Reshaping a minibinder for a Type 11 methyltransferase

A tyrosine sits on a strand of the target, a Type 11 methyltransferase from Gammaproteobacteria, among leucine, valine and serine neighbours. Its side chain combines a flat aromatic ring with a polar hydroxyl group. All structures and outcomes here are model predictions, so experiments might show something different.

Target sequence: MTDGEGITYRCEDLQNLTLAANSCELVYSSLALHYLPDIAPLLATVYRALTPGGVLVFSAEHPIYTAPLQQGWRLDENGQKSWPVSHYQQEGERISNWFADGVKKQHRKLGSWINALVAAGLVIEHVDEWGPTAEQIAANPALDEEKERPMIFLLRARKPA

Starting minibinder, 93 residues: MSKFFDDFSIVVIEAGDGGDDSPTFKNKDPDSKIINMFFVFKSPNPEYIEEAFEELEEFIEEFFEDDDDDPDDFDFFKQFFFMPFDDDVPFFR

Backbone model:
Amino acid sequence: MTDGEGITYRCEDLQNLTLAANSCELVYSSLALHYLPDIAPLLATVYRALTPGGVLVFSAEHPIYTAPLQQGWRLDENGQKSWPVSHYQQEGERISNWFADGVKKQHRKLGSWINALVAAGLVIEHVDEWGPTAEQIAANPALDEEKERPMIFLLRARKPA
Amino acid sequence: MSKFFDDFSIVVIEAGDGGDDSPTFKNKDPDSKIINMFFVFKSPNPEYIEEAFEELEEFIEEFFEDDDDDPDDFDFFKQFFFMPFDDDVPFFR
Repeated sequence: MTDGEGITYRCEDLQNLTLAANSCELVYSSLALHYLPDIAPLLATVYRALTPGGVLVFSAEHPIYTAPLQQGWRLDENGQKSWPVSHYQQEGERISNWFADGVKKQHRKLGSWINALVAAGLVIEHVDEWGPTAEQIAANPALDEEKERPMIFLLRARKPA
Repeated sequence: MSKFFDDFSIVVIEAGDGGDDSPTFKNKDPDSKIINMFFVFKSPNPEYIEEAFEELEEFIEEFFEDDDDDPDDFDFFKQFFFMPFDDDVPFFR
């Protein structure tokens, strides 16, 4: 195994991550932040590490997706799927069996995600609430139900210049 | 002098639900395939980011080179790990 050209690989606890101030122009997090019980410390670390004008981009499970305590589609009388958004106002732990049984993750309301970024001093520039394209559904028909609600969202936020 | 990155990036990988000393991102089960990925780029360039992710993809695949015979879970995650850099998602354009 090689380190790659100029890449350093570390296995670290995100709740205890430290980064040098003004050391990077881009931080990217993929499907990680929804596992953290409190994202504020990490966002503060990211803010300090970004150079002025630097960018945080991340993806996370969407509040609509994480909200229900009992995961599952509901079929209406016409056989169309809907996603029950129950317990949305009750933030906190959820249990997922998608990748492994008993995985704990965190449900946060939309406002909680937005306000955490604002409180960290980051400026939200773009949000994409993911849904599959027709091409993706043709390649994997199991994705067709994902048109009904966003499973994940992507967000770009910037440290002011 | 021909390095794609002059500096380093940080990849934080934590598989599965920890449950011991950290609530949600330490792995209780070492065979879990859930990854917390976190990347730091000092001087991003779209072409360099794309090449770096190819190298990181290989590294991550080697990191999860274990006795688990179910690669479909990682392949499913892989399609979402790099979604913001896809030309169809204009986060960097």

Each variant makes substitutions in the reference, meaning the best binder so far. The first reference is the starting design, which cannot be placed on the target with confidence.

Is M83V with F85M likely to hurt the interaction with the target?

Result: No, the predicted interaction stays about the same, and the reference stands. Both positions lie in the binder's second helix and remain hydrophobic. Neither design has a reliable pose, so contacts cannot be compared.

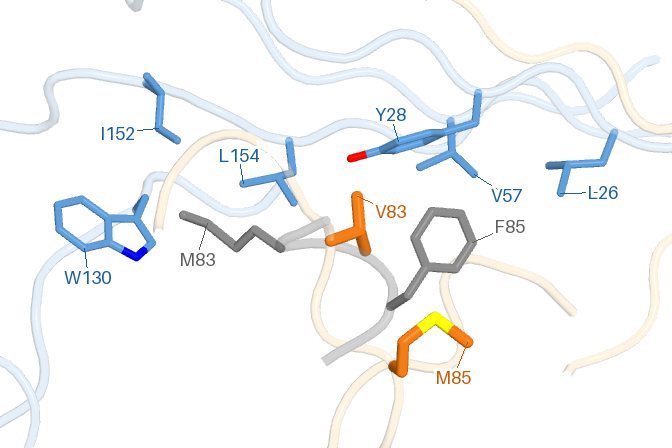
M83V and F85M near target Tyr28, Trp130 and Leu154, with old side chains gray, new ones orange and target residues blue. Only one of the repeated predictions is pictured each time, with dashes for its possible hydrogen bonds; the text follows the consensus of the predictions, so the two can differ.

Does D73L with F80M damage the interface?

Result: No, predicted binding holds about level, and neither substitution is kept. The binder's second helix gives up a negative charge and an aromatic ring, but its placement remains uncertain.

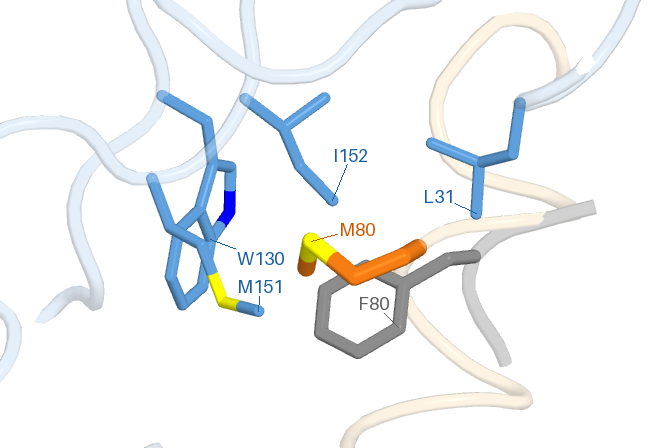
F80M with target Leu31, Trp130, Met151 and Ile152.

Is binding increased, decreased or unchanged by V11I with F85L?

Result: Essentially unchanged in the prediction, so the reference stays. The binder's first strand gains a little bulk and its second helix trades a ring for a branched chain, with no dependable pose emerging.

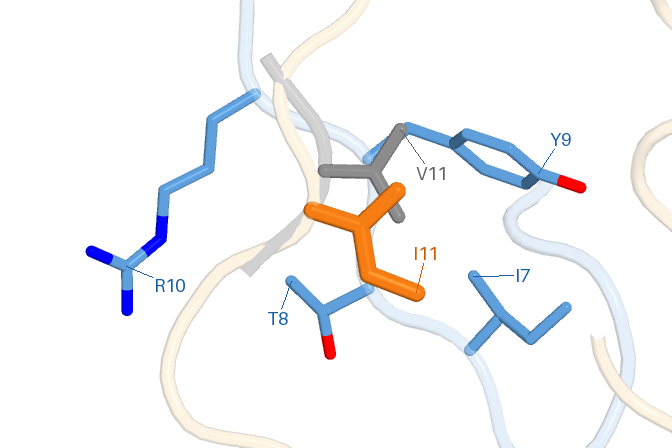
V11I with target Ile7, Thr8, Tyr9 and Arg10.

Does I35F with V40H strengthen the binder's hold on the target?

Result: No, predicted binding gets weaker, and the pair is dropped. Both substitutions remove beta-branched residues, which generally suit strands, from the binder's second strand. That may matter, but there are no trustworthy contacts to explain the loss.

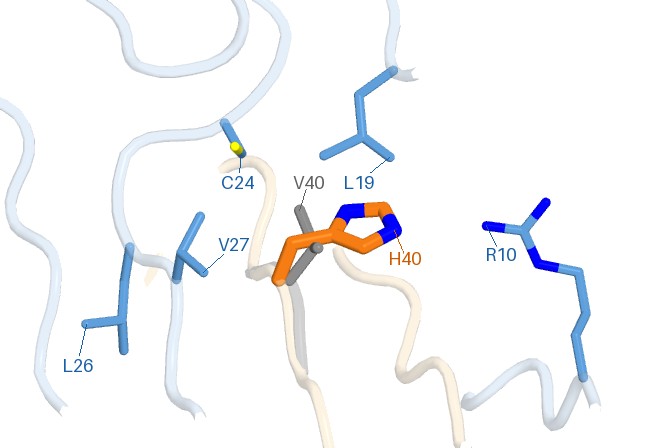
V40H with target Leu19, Cys24, Leu26 and Val27.

Is F38W with F91D a gain or a loss for binding?

Result: Seemingly a loss, as modelled, and the reference stands. The binder takes a larger ring in its second strand and swaps a loop ring for a charge. With the pose still unresolved, the cause is unclear.

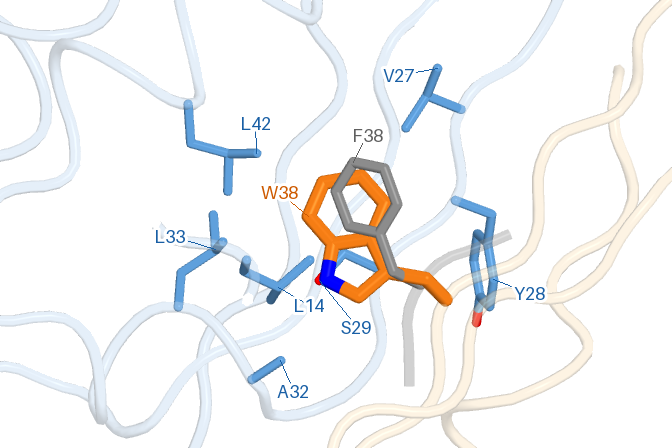
F38W with target Leu14, Val27 and Leu42.

Is F38I with P44R likely to hurt the interaction?

Result: No, it is predicted to help, and this variant becomes the reference. A pose can now be read. In the binder's second strand, Ile38 nestles against target Leu14, Leu17, Val27 and Leu42, a hydrophobic cluster that may suit a compact branched chain better than phenylalanine or tryptophan. Binder Arg44, in a loop, makes a backbone hydrogen bond to target Glu25 and lies against Glu25 and Leu26, although it approaches the like charge of target Arg158. Either substitution, or both, could account for the gain.

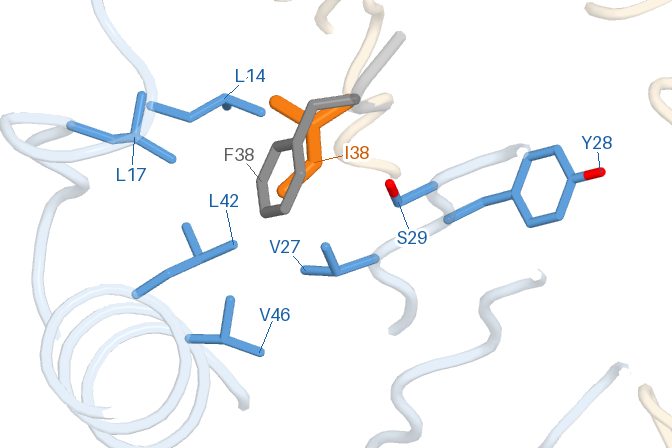
F38I with target Leu14, Leu17, Val27 and Leu42.

Does E14Q with F91L damage the interface?

Result: No, predicted binding holds about level, and the reference is retained. In the binder's first strand, Gln14 gives up the glutamate's faint contact with target Glu12, Asp13 and Leu14. In the binder's last loop, Leu91 still meets target Val57, His126 and Leu154, but lacks the phenylalanine's reach to Asp128, Leu155 and Arg156. The pose shifts: binder Pro90 loses its hydrogen bond to target Arg156, while binder Phe5 settles on target Glu5, Gly6 and Ile7, perhaps compensating.

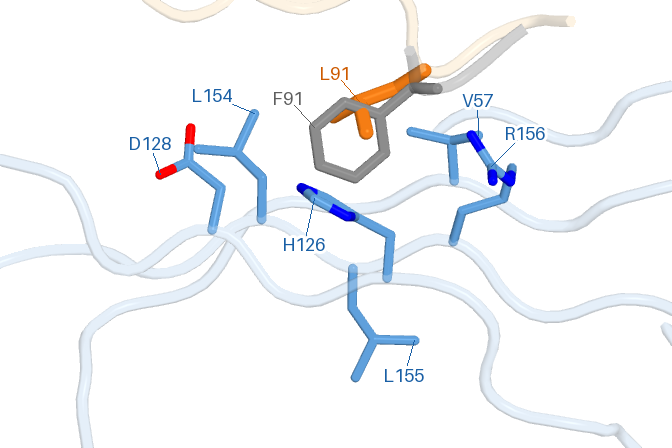
F91L with target Val57, His126, Asp128, Leu154, Leu155 and Arg156.

Is binding increased, decreased or unchanged by D29S with F39I?

Result: Increased, by prediction, and both substitutions are carried forward. Binder loop position 29 has no lasting target contact before or after. In the second strand, binder Ile39 keeps the backbone pairing with target Tyr28 but loses the phenylalanine's packing there. Binder Phe80 now reaches target Leu31, and binder Asp87 nears the like charge of target Asp128. Isoleucine may support the strand while easing crowding, though its effect is not isolated.

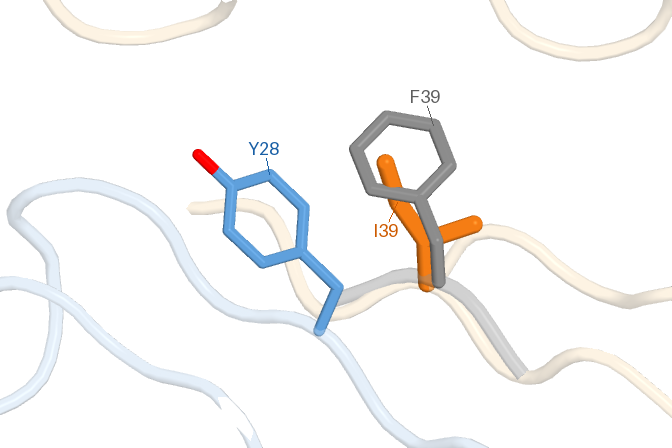
F39I with target Tyr28.

Does Q79M with V89T strengthen the binder's hold?

Result: No, computed binding stays roughly where it was, and neither is kept. In the binder's second helix, Met79 rests on target Trp130, which glutamine only grazes. In the following loop, the more polar Thr89 loses the valine's contact with target His126, and binder Ile38 slips from target Leu17 and Val27. The gain and losses may cancel.

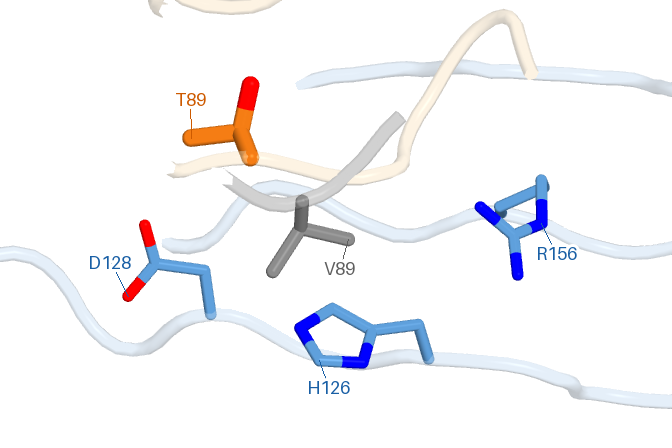
V89T with target His126, Asp128 and Arg156.

Is F53W with E55Q a gain or a loss?

Result: A predicted loss, so the reference stands. In the binder's first helix, Phe53 lies on target Tyr28 and Glu55 on target Ile7. In the variant's shifted pose, Gln55 takes up Tyr28, and Trp53 occupies the target patch around Val57, His126 and Leu154, where the reference places its own Phe91. Binder Arg44 gains a salt bridge to target Glu25, but binder Ile38 and Val40 lose target Val27. The larger ring may not fit the original arrangement.

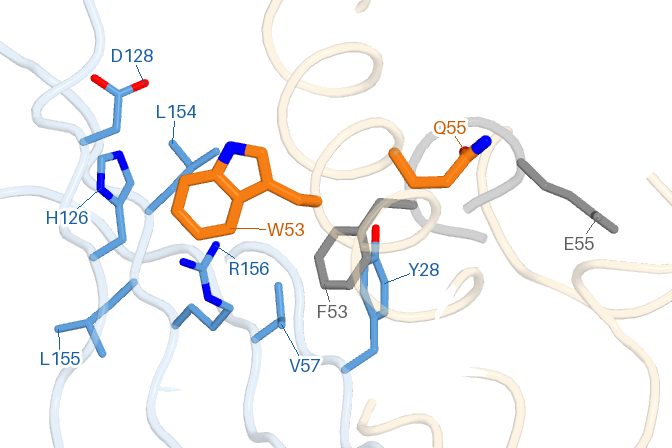
F53W and E55Q with target Tyr28, Val57, His126 and Leu154, the old binder laid onto the new pose.

Is G19S with P84R likely to hurt the interaction?

Result: Yes, it is predicted to hurt, and the pair is dropped. Binder loop position 19 makes no stable contact either way. Binder Pro84, in the second helix, fits against target Tyr28 and Leu154, whereas arginine only brushes Leu154. The pose moves and, despite some new packing, binder Phe80 leaves target Leu31 and binder Phe81 stops packing against Tyr28. A long, charged chain seems ill suited to this nonpolar spot.

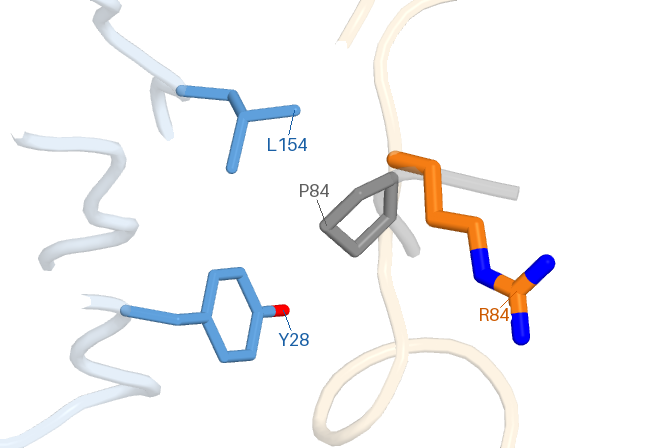
P84R with target Tyr28 and Leu154.

Does E14Q with R93Q damage the interface?

Result: No, it benefits predicted binding, giving a new reference. Binder Gln14 lightly touches target Arg10, Cys11 and Glu12, where glutamate has no steady contact. At the binder's end, Gln93 keeps the arginine's backbone hydrogen bond to target Arg158. Neutral side chains may ease repulsion near target Glu12 and Arg158. The earlier E14Q variant has a different partner and reference, so it cannot settle which substitution helps.

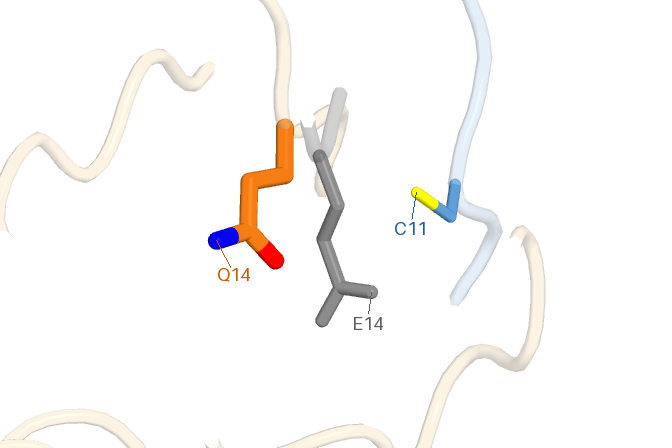
E14Q with target Cys11, the old binder laid onto the new pose.

Is binding increased, decreased or unchanged by Q79F with P84L?

Result: Greatly decreased in the prediction, and the reference stays. Binder Phe79 turns light contact with target Trp130 and Gln136 into packing, and binder Leu84 retains the proline's partners, target Tyr28 and Leu154. Yet the pose shifts, breaking backbone hydrogen bonds from binder Met37 to target Ser29 and from binder Phe80 to Tyr28. Added bulk may push the second helix out of position.

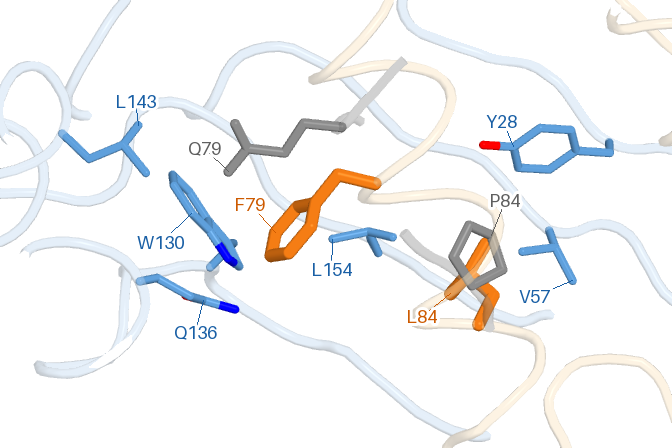
P84L and Q79F with target Tyr28, Trp130, Gln136 and Leu154.

Does E55I with P90D strengthen the binder's hold?

Result: No, modelled binding gets weaker, and neither is kept. Although more hydrophobic, binder Ile55 only skims target Ile7, against which the glutamate packs. In the binder's last loop, Asp90 loses the proline's backbone hydrogen bond to target Arg156, perhaps because proline holds the loop in shape. The pose shifts, binder Phe59 leaves target Tyr9, and the same bonds from binder Met37 and Phe80 break again.

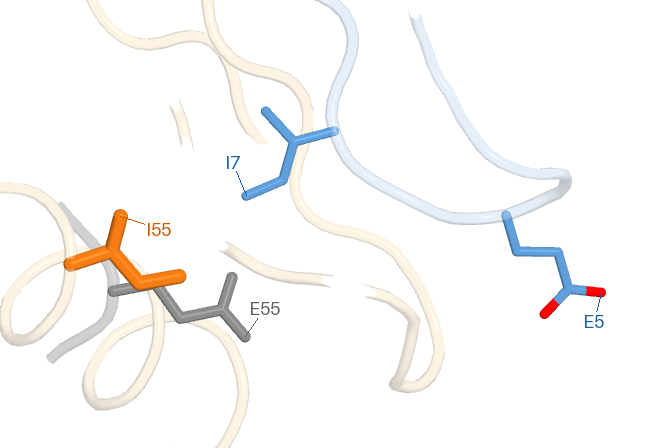
E55I with target Glu5 and Ile7.

Is D20S with F92T a gain or a loss?

Result: A large predicted loss, so the reference stands. Binder loop position 20 has no persistent contact in either form. In the last loop, binder Phe92 spans target Leu26, Tyr28 and Val57, while the small, polar threonine reaches only Leu26. As the pose moves, binder Ile49 leaves Leu26, and binder Met37 and Phe80 lose their bonds to target Ser29 and Tyr28. The missing ring is the likelier cause, though it is not tested alone.

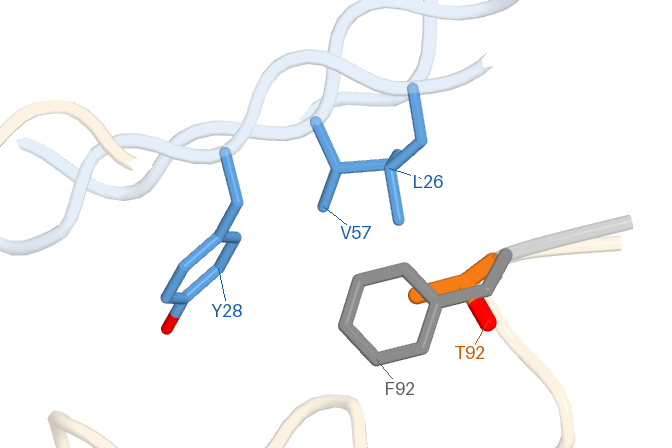
F92T with target Leu26, Tyr28 and Val57.

Is D21Q with F91W likely to hurt the interaction?

Result: No, it is expected to help, and both substitutions enter the reference. Binder Trp91 keeps the phenylalanine's contacts with target Val57, His126, Asp128, Leu154, Leu155 and Arg156, and adds Val127. Binder Phe8 also gains target Ile7. The broader ring plausibly covers this strand surface better. Binder loop position 21 has no steady contact before or after, but removing its charge could contribute.

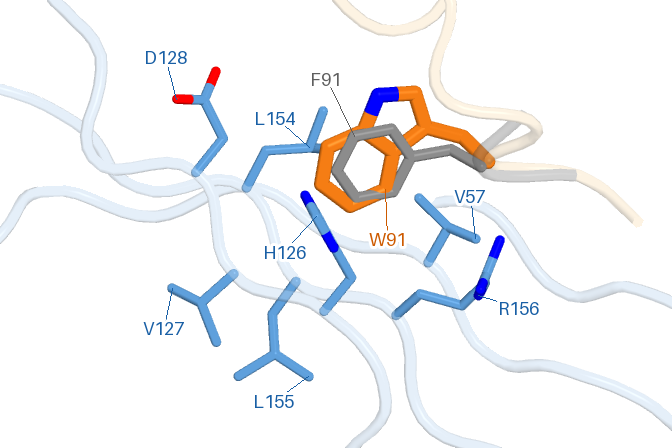
F91W with target Val57, His126, Val127, Asp128, Leu154 and Arg156.

Does M37A with P84L damage the interface?

Result: Yes, predicted binding suffers badly, and the pair is dropped. In the binder's second strand, Ala37 loses the methionine's backbone hydrogen bond to target Ser29 and merely grazes Tyr28, Ser29 and Ser30. Binder Leu84 keeps target Leu154 but trades Tyr28 for Trp130, and binder Trp91 loses target Val127. Both substitutions may loosen the fit around Tyr28.

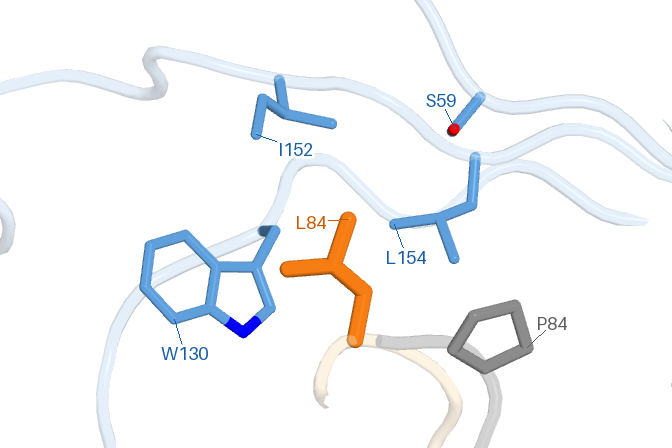
P84L with target Trp130, Ile152 and Leu154, the old binder laid onto the new pose.

Is binding increased, decreased or unchanged by M37A with F41I?

Result: Sharply decreased, as computed, and the reference stays. Binder Ala37 again lacks the bond to target Ser29. Further along that strand, Ile41 preserves the phenylalanine's backbone pairing with target Glu25 and Leu26 and its packing against Leu26. The pose shifts, rearranging the second helix's contacts: binder Phe80 leaves target Leu31 and picks up Trp98 and Met151. Suspicion falls on M37A, shared with the previous variant, but it is never tried alone.

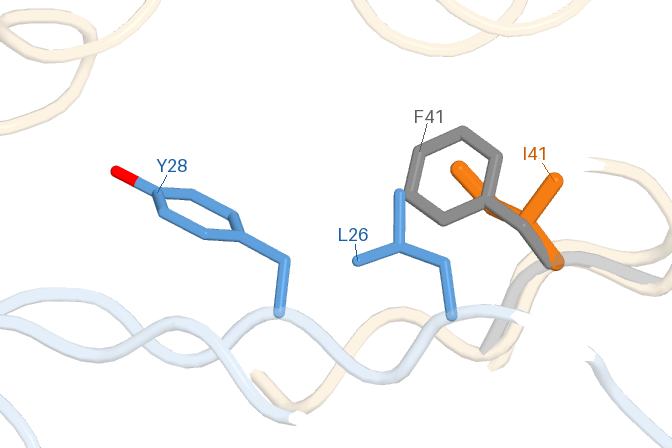
F41I with target Leu26 and Tyr28.

The best design overall is the reference reached with D21Q and F91W, which also carries E14Q, D29S, F38I, F39I, P44R and R93Q. Its predicted binding is far better than the start's, and its modelled interface is confident.

Final sequence: MSKFFDDFSIVVIQAGDGGDQSPTFKNKSPDSKIINMIIVFKSRNPEYIEEAFEELEEFIEEFFEDDDDDPDDFDFFKQFFFMPFDDDVPWFQ

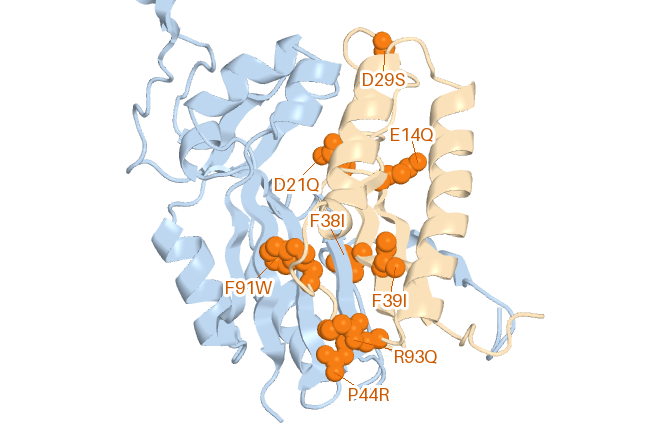
The final complex, with the target pale blue, the binder pale orange and side chains that differ from the start as orange spheres.

The predictions favor a binder that pairs backbones with the target's strands: binder Ile10 and Val12 with target Thr8 and Arg10, and binder Ile39 and Phe41 with target Tyr28, Glu25 and Leu26. In the binder's second strand they favor branched hydrophobic residues at 38 to 40, with Ile38 facing target Leu14 and Leu42, and methionine retained at 37. Arginine at binder position 44 and neutral glutamines at 14 and 93 accompany gains.

Around target Tyr28, they favor keeping binder Phe53, Phe80, Phe81 and Phe92 together with the compact Pro84. Binder position 91 does best with a broad aromatic ring over target Val57, His126 and Leu154, though leucine appears tolerated. Since every substitution comes paired, these preferences are inferences. On that footing, the predictions argue against giving the binder tryptophan at 38 or 53, leucine or arginine at 84, small side chains at 37 or 92, and aspartate at 90 or 91.